# Designing an antibody Fv against a YCII-related protein

The target is a YCII-related domain-containing protein from Planctomycetota.

Target sequence: MPDAPTPEEGETIAEHFAYYERLLAEGTLILAGRTLEPPFIGLMLFRADSPQAAQAVVDADPAVARGVMRARVQPYRVALHGHFSP

Starting heavy and light chains, each numbered sequentially: VH: QVHLVQSGAEVKEPGSSVTVSCKASGGIFYTLRISWVRQAPGQGLEWMGGIFVFYNIRTSAQRFQGRVTFTADESTTTVYMDLSSLRSDDTAVYYCARIELSFRKKKGKKQSYYFISWGQGTLVTVSS VL: EIVMTQSPATLSLSSGERATLSCRASRSKGNRLAWYQQKPGQAPRLLIYDASTRATGFSARFAGSGSGTEFTLTISSLQSEDSAIYYCQQFNSFLSATFGQGTKVEIK

Backbone model:
Amino acid sequence: MPDAPTPEEGETIAEHFAYYERLLAEGTLILAGRTLEPPFIGLMLFRADSPQAAQAVVDADPAVARGVMRARVQPYRVALHGHFSP
Amino acid sequence: QVHLVQSGAEVKEPGSSVTVSCKASGGIFYTLRISWVRQAPGQGLEWMGGIFVFYNIRTSAQRFQGRVTFTADESTTTVYMDLSSLRSDDTAVYYCARIELSFRKKKGKKQSYYFISWGQGTLVTVSS
Amino acid sequence: EIVMTQSPATLSLSSGERATLSCRASRSKGNRLAWYQQKPGQAPRLLIYDASTRATGFSARFAGSGSGTEFTLTISSLQSEDSAIYYCQQFNSFLSATFGQGTKVEIK
């Protein structure tokens, strides 16, 4: 995440956020957030049918596509979950 | 639906500062994108600047650079606009407004933005 | 920065007439244009976004059209509650917006 984004970087970050809002509305995204202390990392948990499908979700993120952010995706299995208010 | 409720009217002396608050309810506060727009009596709408709370990204119109500051307080779900060095021509109704994005399904299309909801406005009168 | 120019400044019509409001942008942003209605003493209300998509709560009498640099708001069969000032608006970039100067619609 850039410290002091340029206007173009700021617009890409806004589109990045909107991308995950859309995935949430479509039922793909389970949860998204970020750390509140350095290092600042975004964390997104989403459904995908294959590693290739998961990579496609990441590659379609405007921030990743335009090089504003770097991302890594890996399989994750939920063992336990609770209820919470963000 | 996010509701925006603003602080009450203010009367100020030239050279002083004003803080207008915009309390948000009914949504997730830190995901909000808030702009400030003012309207002098009998005049049109003038964009002043805004804040994207999640990233603390702030932008102001060139004519207000150095005099306007936008801040957010998560504990009270309130966004603030601070305007300093007030002049009589700063007399206006000040609105906060929430930016929303239109979801664009087509690949490569840039997002479309609009002001989906507005606060009720805060009259700031700067005596001449 | 985009400059938005509206015409006419004032449109004075009888009830039932068709109002046509124009908005011209100095640069093209495709169909990314919004219209707002503002009645006296009230905050603006979103009326149209994406040039032609009507916001919830507005009658089909309101229709937006255009793209590129030329946009039109049409009010078919004008009613007394339509008396207001109408603003067009585009974003220059994220957070950065510009408004037209407004068209006042009056019912005779």

All structures and binding effects here are computed, not measured.

## The heavy-chain loops along the target helix

Q: If heavy Y55→S/I57→N were the only difference from the starting design, would predicted binding remain the same?

A: Yes, roughly. In CDR-H2, heavy Y55 rests against target M1, I13 and F17, and heavy I57 against target P5 and I13. Their small polar replacements only graze the surface. New contacts may compensate: heavy F54 reaches target I13, and heavy K110 forms a salt bridge with target E15. The starting design remains the parent, the best so far.

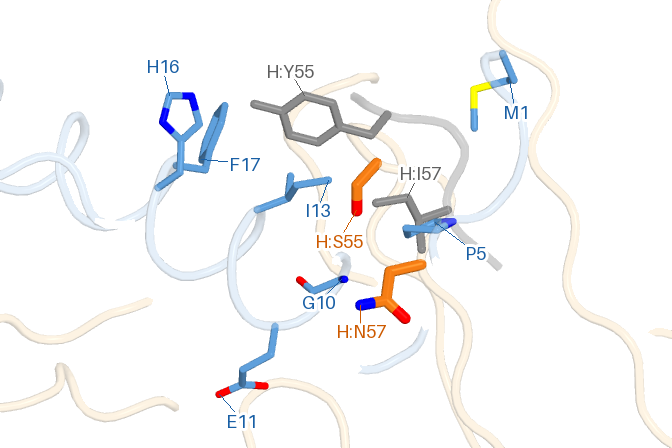
Heavy Y55→S/I57→N near target M1, P5, I13 and F17, with old side chains gray, new ones orange and target residues blue. Only one of the repeated predictions is pictured each time, with dashes for its possible hydrogen bonds; the discussion ignores those that don't recur across predictions.

Q: Does heavy F103→H undermine the parent's predicted binding?

A: No, it keeps pace, and the parent stays. The CDR-H3 phenylalanine lies against target E21 and R22, whereas histidine makes no lasting contact. Light F94 gains a backbone hydrogen bond to target E11, perhaps offsetting the loss.

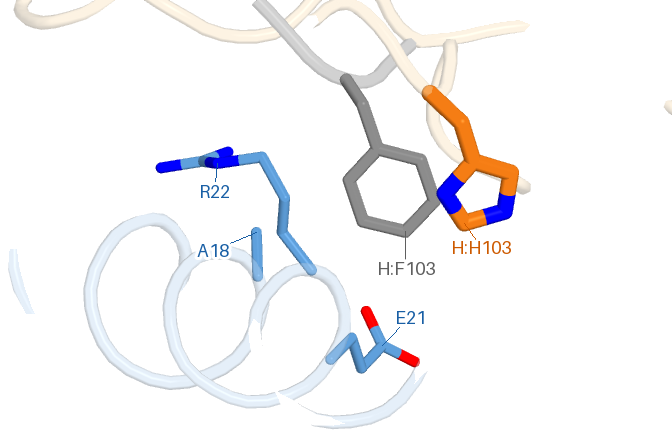
Heavy F103→H beside target A18, E21 and R22.

Q: What happens to binding in the heavy T31→V/I57→L variant?

A: It likely goes up, making this the new parent. In CDR-H1, valine keeps threonine's contact with target F17 but replaces a hydroxyl with a methyl, which may suit the ring better. Leucine touches target G10 and I13 instead of P5 and I13. Neither change can be credited alone.

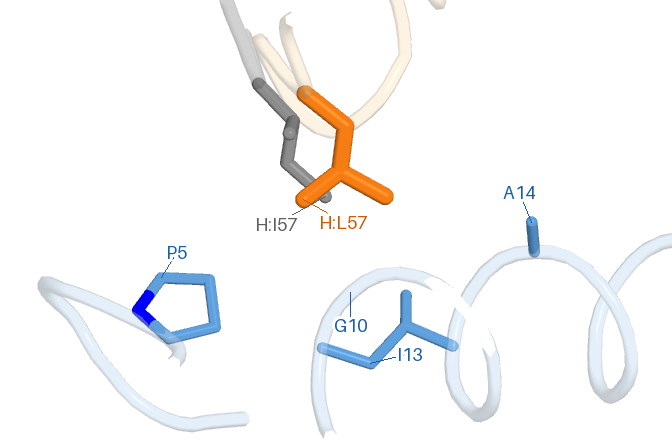
Heavy I57→L among target P5, G10, I13 and A14.

Q: True or false: heavy I28→T/Y55→D would outperform the parent in predicted binding.

A: False, it would underperform. Threonine loses the CDR-H1 contact with target P86. Aspartate keeps target I13 and forms a salt bridge with target R34, but gives up M1 and F17. The new charge pair apparently cannot repay the combined loss of packing.

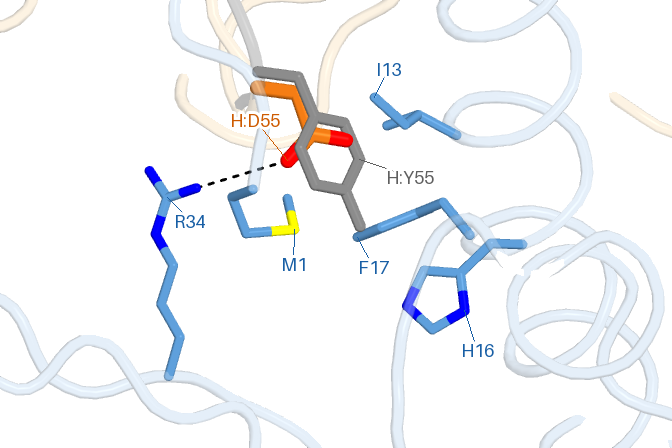
Heavy Y55→D near target M1, I13, F17 and R34.

Q: Could heavy V31→I cost the binder some of its predicted grip?

A: No, the grip stays about as before. Both side chains sit against target F17, so the extra carbon seems tolerated without adding much. Valine is kept.

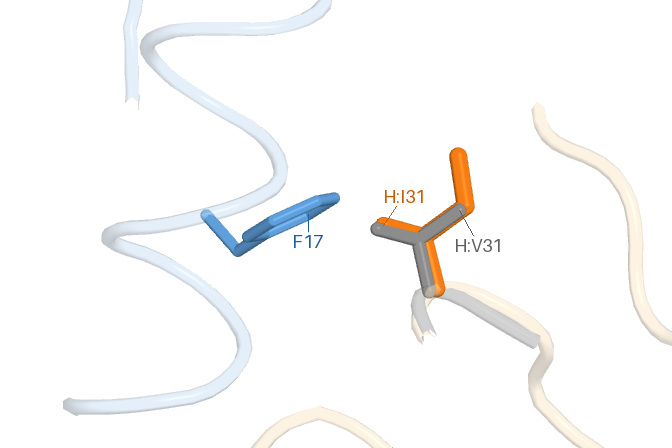
Heavy V31→I next to target F17.

## Facing target E21 and F17

Q: If heavy R33→E were the only difference from the parent, would predicted binding remain the same?

A: No, it would fall sharply. This CDR-H1 arginine forms a salt bridge with target E21, while glutamate finds no stable partner. The reversal removes an attraction and probably adds repulsion, especially with heavy E100 already near that target acid.

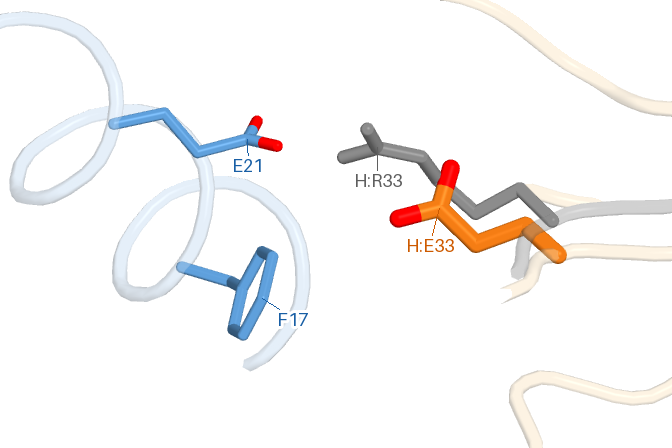
Heavy R33→E with target F17 and E21.

Q: Does heavy R33→H/F52→I undermine what the parent does well?

A: Yes, severely, according to the prediction. The parent's arginine pairs with target E21, and its CDR-H2 phenylalanine meets target F17. The variant cannot be placed reliably on the target, so its contacts are unknown. Histidine, shorter and mostly neutral, is a doubtful substitute in a salt bridge, but either change could be responsible.

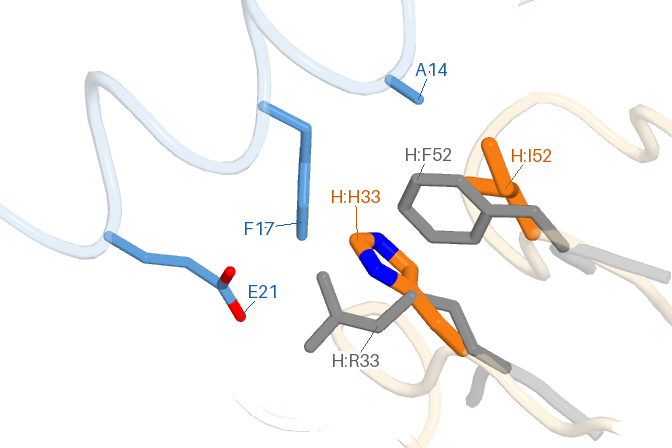
Heavy R33→H/F52→I with target A14, F17 and E21.

Q: What happens to binding with heavy F52→I alone?

A: It likely goes down. Isoleucine keeps target F17 and adds A14, while heavy R33 gains contact with target F17 and heavy Y55 hydrogen-bonds to target H16. Despite these additions, a flat, nonpolar ring may simply fit better. The milder drop suggests that losing heavy R33 contributed in the previous step.

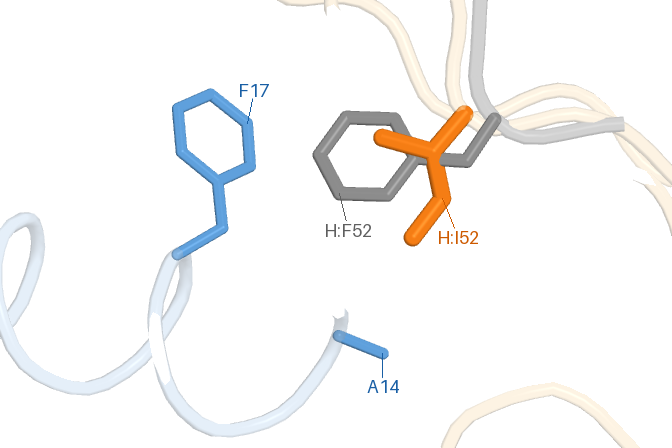
Heavy F52→I beside target A14 and F17.

## The tip of CDR-H2 and the light chain

Q: True or false: heavy F54→Y would outperform the parent in predicted binding.

A: True, and it becomes the parent. Both rings lie against target F17 and the strand residue R34, with a backbone hydrogen bond to the latter. The added hydroxyl may suit the polar surroundings of that arginine, though the unchanged contacts do not explain the gain.

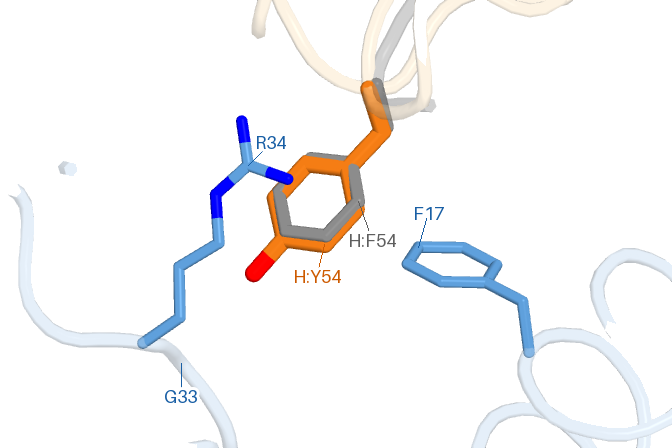
Heavy F54→Y near target F17, G33 and R34.

Q: Could light F94→K cost the binder some of its grip?

A: Yes, the predicted grip loosens. This CDR-L3 ring covers target E11 and A14. Lysine keeps the backbone hydrogen bond to target E11 but shifts its packing to A14 and E15, while light S93 and L95 pick up target E11. It forms no salt bridge with either acid, so the ring's broad surface may be worth more than a charge.

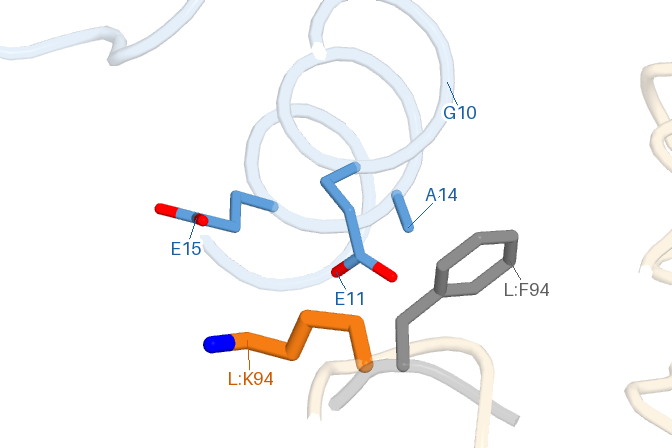
Light F94→K along target G10, E11, A14 and E15.

Q: If heavy Y55→L were the only difference from the parent, would predicted binding remain the same?

A: No, it would decrease. Leucine touches the same target residues as tyrosine, M1, I13 and F17, leaving the cause unclear. A strict need for a ring is unlikely, since serine tied earlier alongside heavy I57→N.

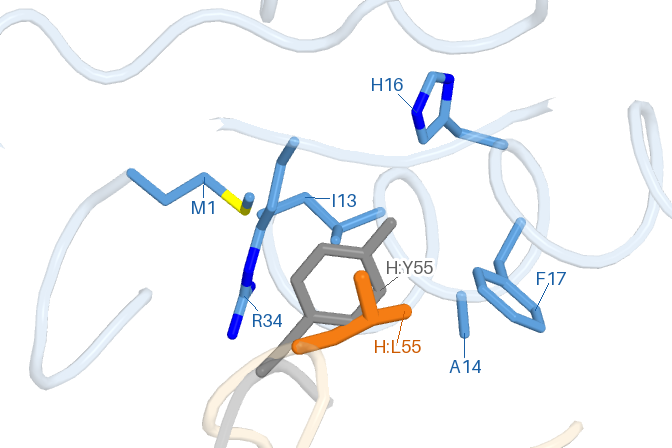
Heavy Y55→L among target M1, I13 and F17.

## Around target A14, F17 and A18

Q: Does heavy F52→Y/Y113→F undermine the parent's predicted binding?

A: Yes, heavily. Heavy position 52 sits against target A14 and F17 with either ring, and heavy position 113, in CDR-H3, only brushes target A18 either way. One hydroxyl is added and another removed, and the contacts do not reveal which matters.

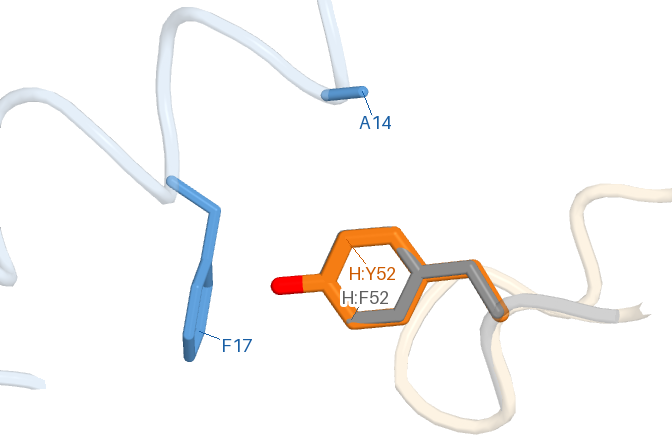
Heavy F52→Y against target A14 and F17.

Q: What happens to binding in the heavy Y54→K/Y113→D variant?

A: It likely drops steeply. Lysine keeps target F17 but loses the packing and backbone hydrogen bond with target R34, placing a positive charge near it instead. Aspartate loses the faint contact with target A18. Heavy Y30 gains a hydrogen bond to target R34, apparently too little to compensate. Repulsion is a plausible cause, though the two changes are not separated.

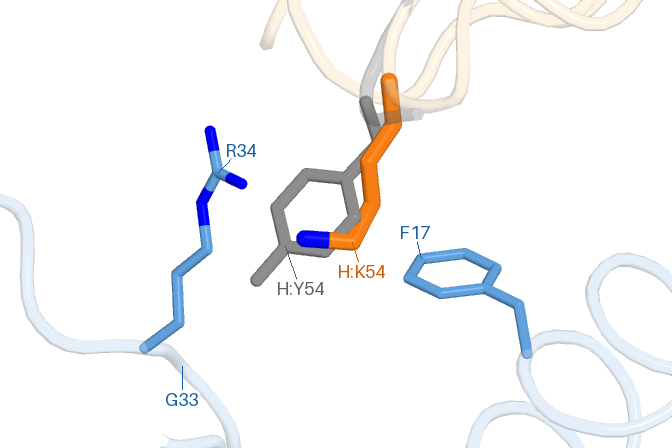
Heavy Y54→K near target F17, G33 and R34.

Q: True or false: heavy F52→Y alone would outperform the parent in predicted binding.

A: False, it would fall far behind, enough to account for the earlier result with heavy Y113→F. Tyrosine still contacts target A14 and F17, so its hydroxyl may be crowded or buried without a partner. Together with the isoleucine result, this suggests a site selective for both shape and nonpolar character.

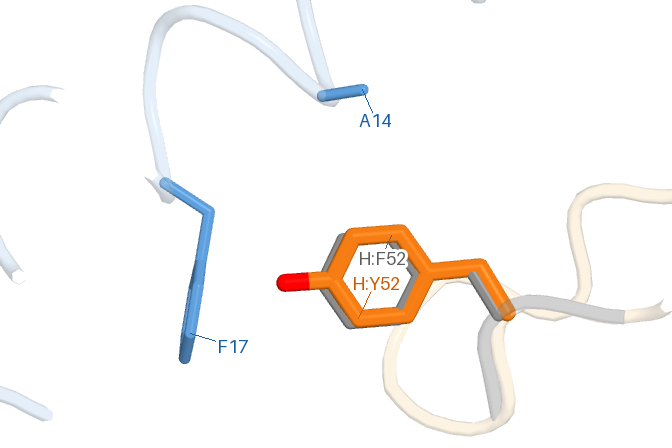
Heavy F52→Y alone, with target A14 and F17.

Q: Could heavy Y55→I with light F94→R cost the binder some of its grip?

A: Yes, the predicted grip loosens greatly. Isoleucine keeps target I13 but trades M1 and F17 for A14. Arginine still touches target E11 and gains a salt bridge to E8, yet loses A14 and the backbone hydrogen bond. Heavy L57 also leaves target G10. These scattered losses probably outweigh the new charge pair.

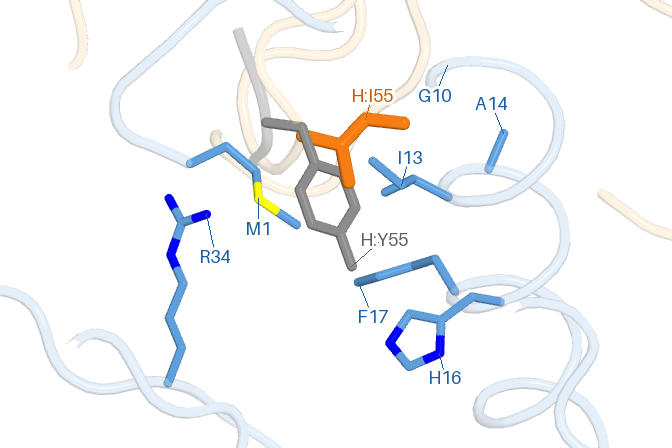
Heavy Y55→I near target M1, I13, A14 and F17.

Q: If heavy Y30→Q/L101→F were the only difference from the parent, would predicted binding remain the same?

A: No, it would decrease. In CDR-H1, glutamine skims target P86 just as tyrosine does. In CDR-H3, phenylalanine meets target A18 just as leucine does. The ring may be too bulky there, but the contacts single out neither change.

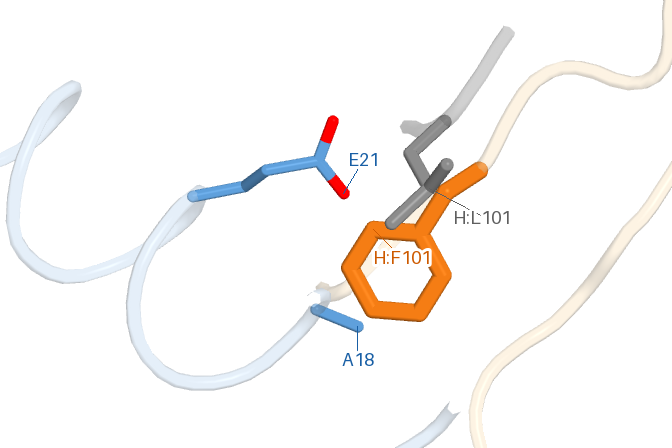
Heavy L101→F beside target A18 and E21.

## What this target wants

The best design carries heavy T31→V/F54→Y/I57→L. Its predicted binding is far better than the starting design's, with moderate confidence in the modelled interface.

Final sequences: VH: QVHLVQSGAEVKEPGSSVTVSCKASGGIFYVLRISWVRQAPGQGLEWMGGIFVYYNLRTSAQRFQGRVTFTADESTTTVYMDLSSLRSDDTAVYYCARIELSFRKKKGKKQSYYFISWGQGTLVTVSS VL: EIVMTQSPATLSLSSGERATLSCRASRSKGNRLAWYQQKPGQAPRLLIYDASTRATGFSARFAGSGSGTEFTLTISSLQSEDSAIYYCQQFNSFLSATFGQGTKVEIK

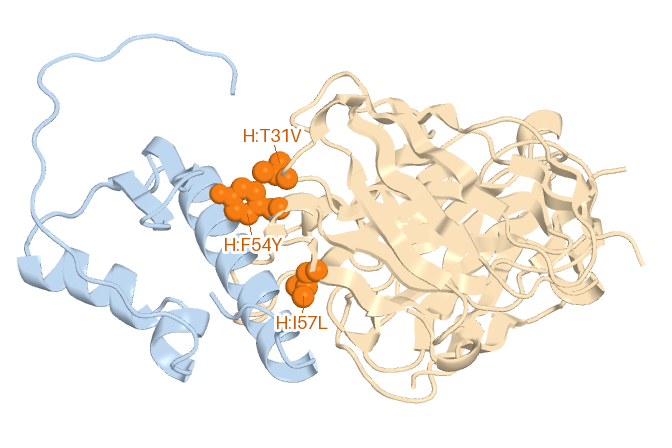
The whole final complex, with the target pale blue, the binder pale orange and the side chains changed from the start as orange spheres.

The predictions favor a largely nonpolar cluster around target F17: valine or isoleucine at heavy 31, phenylalanine at heavy 52, and tyrosine at heavy 54 and 55, with heavy Y54 also holding target R34. They favor arginine at heavy 33, paired with target E21, and phenylalanine at light 94, covering target E11 and A14. Leucines at heavy 57 and 101 cover target G10 and A18, though neither is tested alone. Heavy 103 tolerates histidine.

The predictions argue against an acid at heavy 33, tyrosine or isoleucine at heavy 52, leucine at heavy 55 and lysine at light 94. With less certainty, they also discourage a positive charge beside target R34 and trading aromatic packing for a new salt bridge.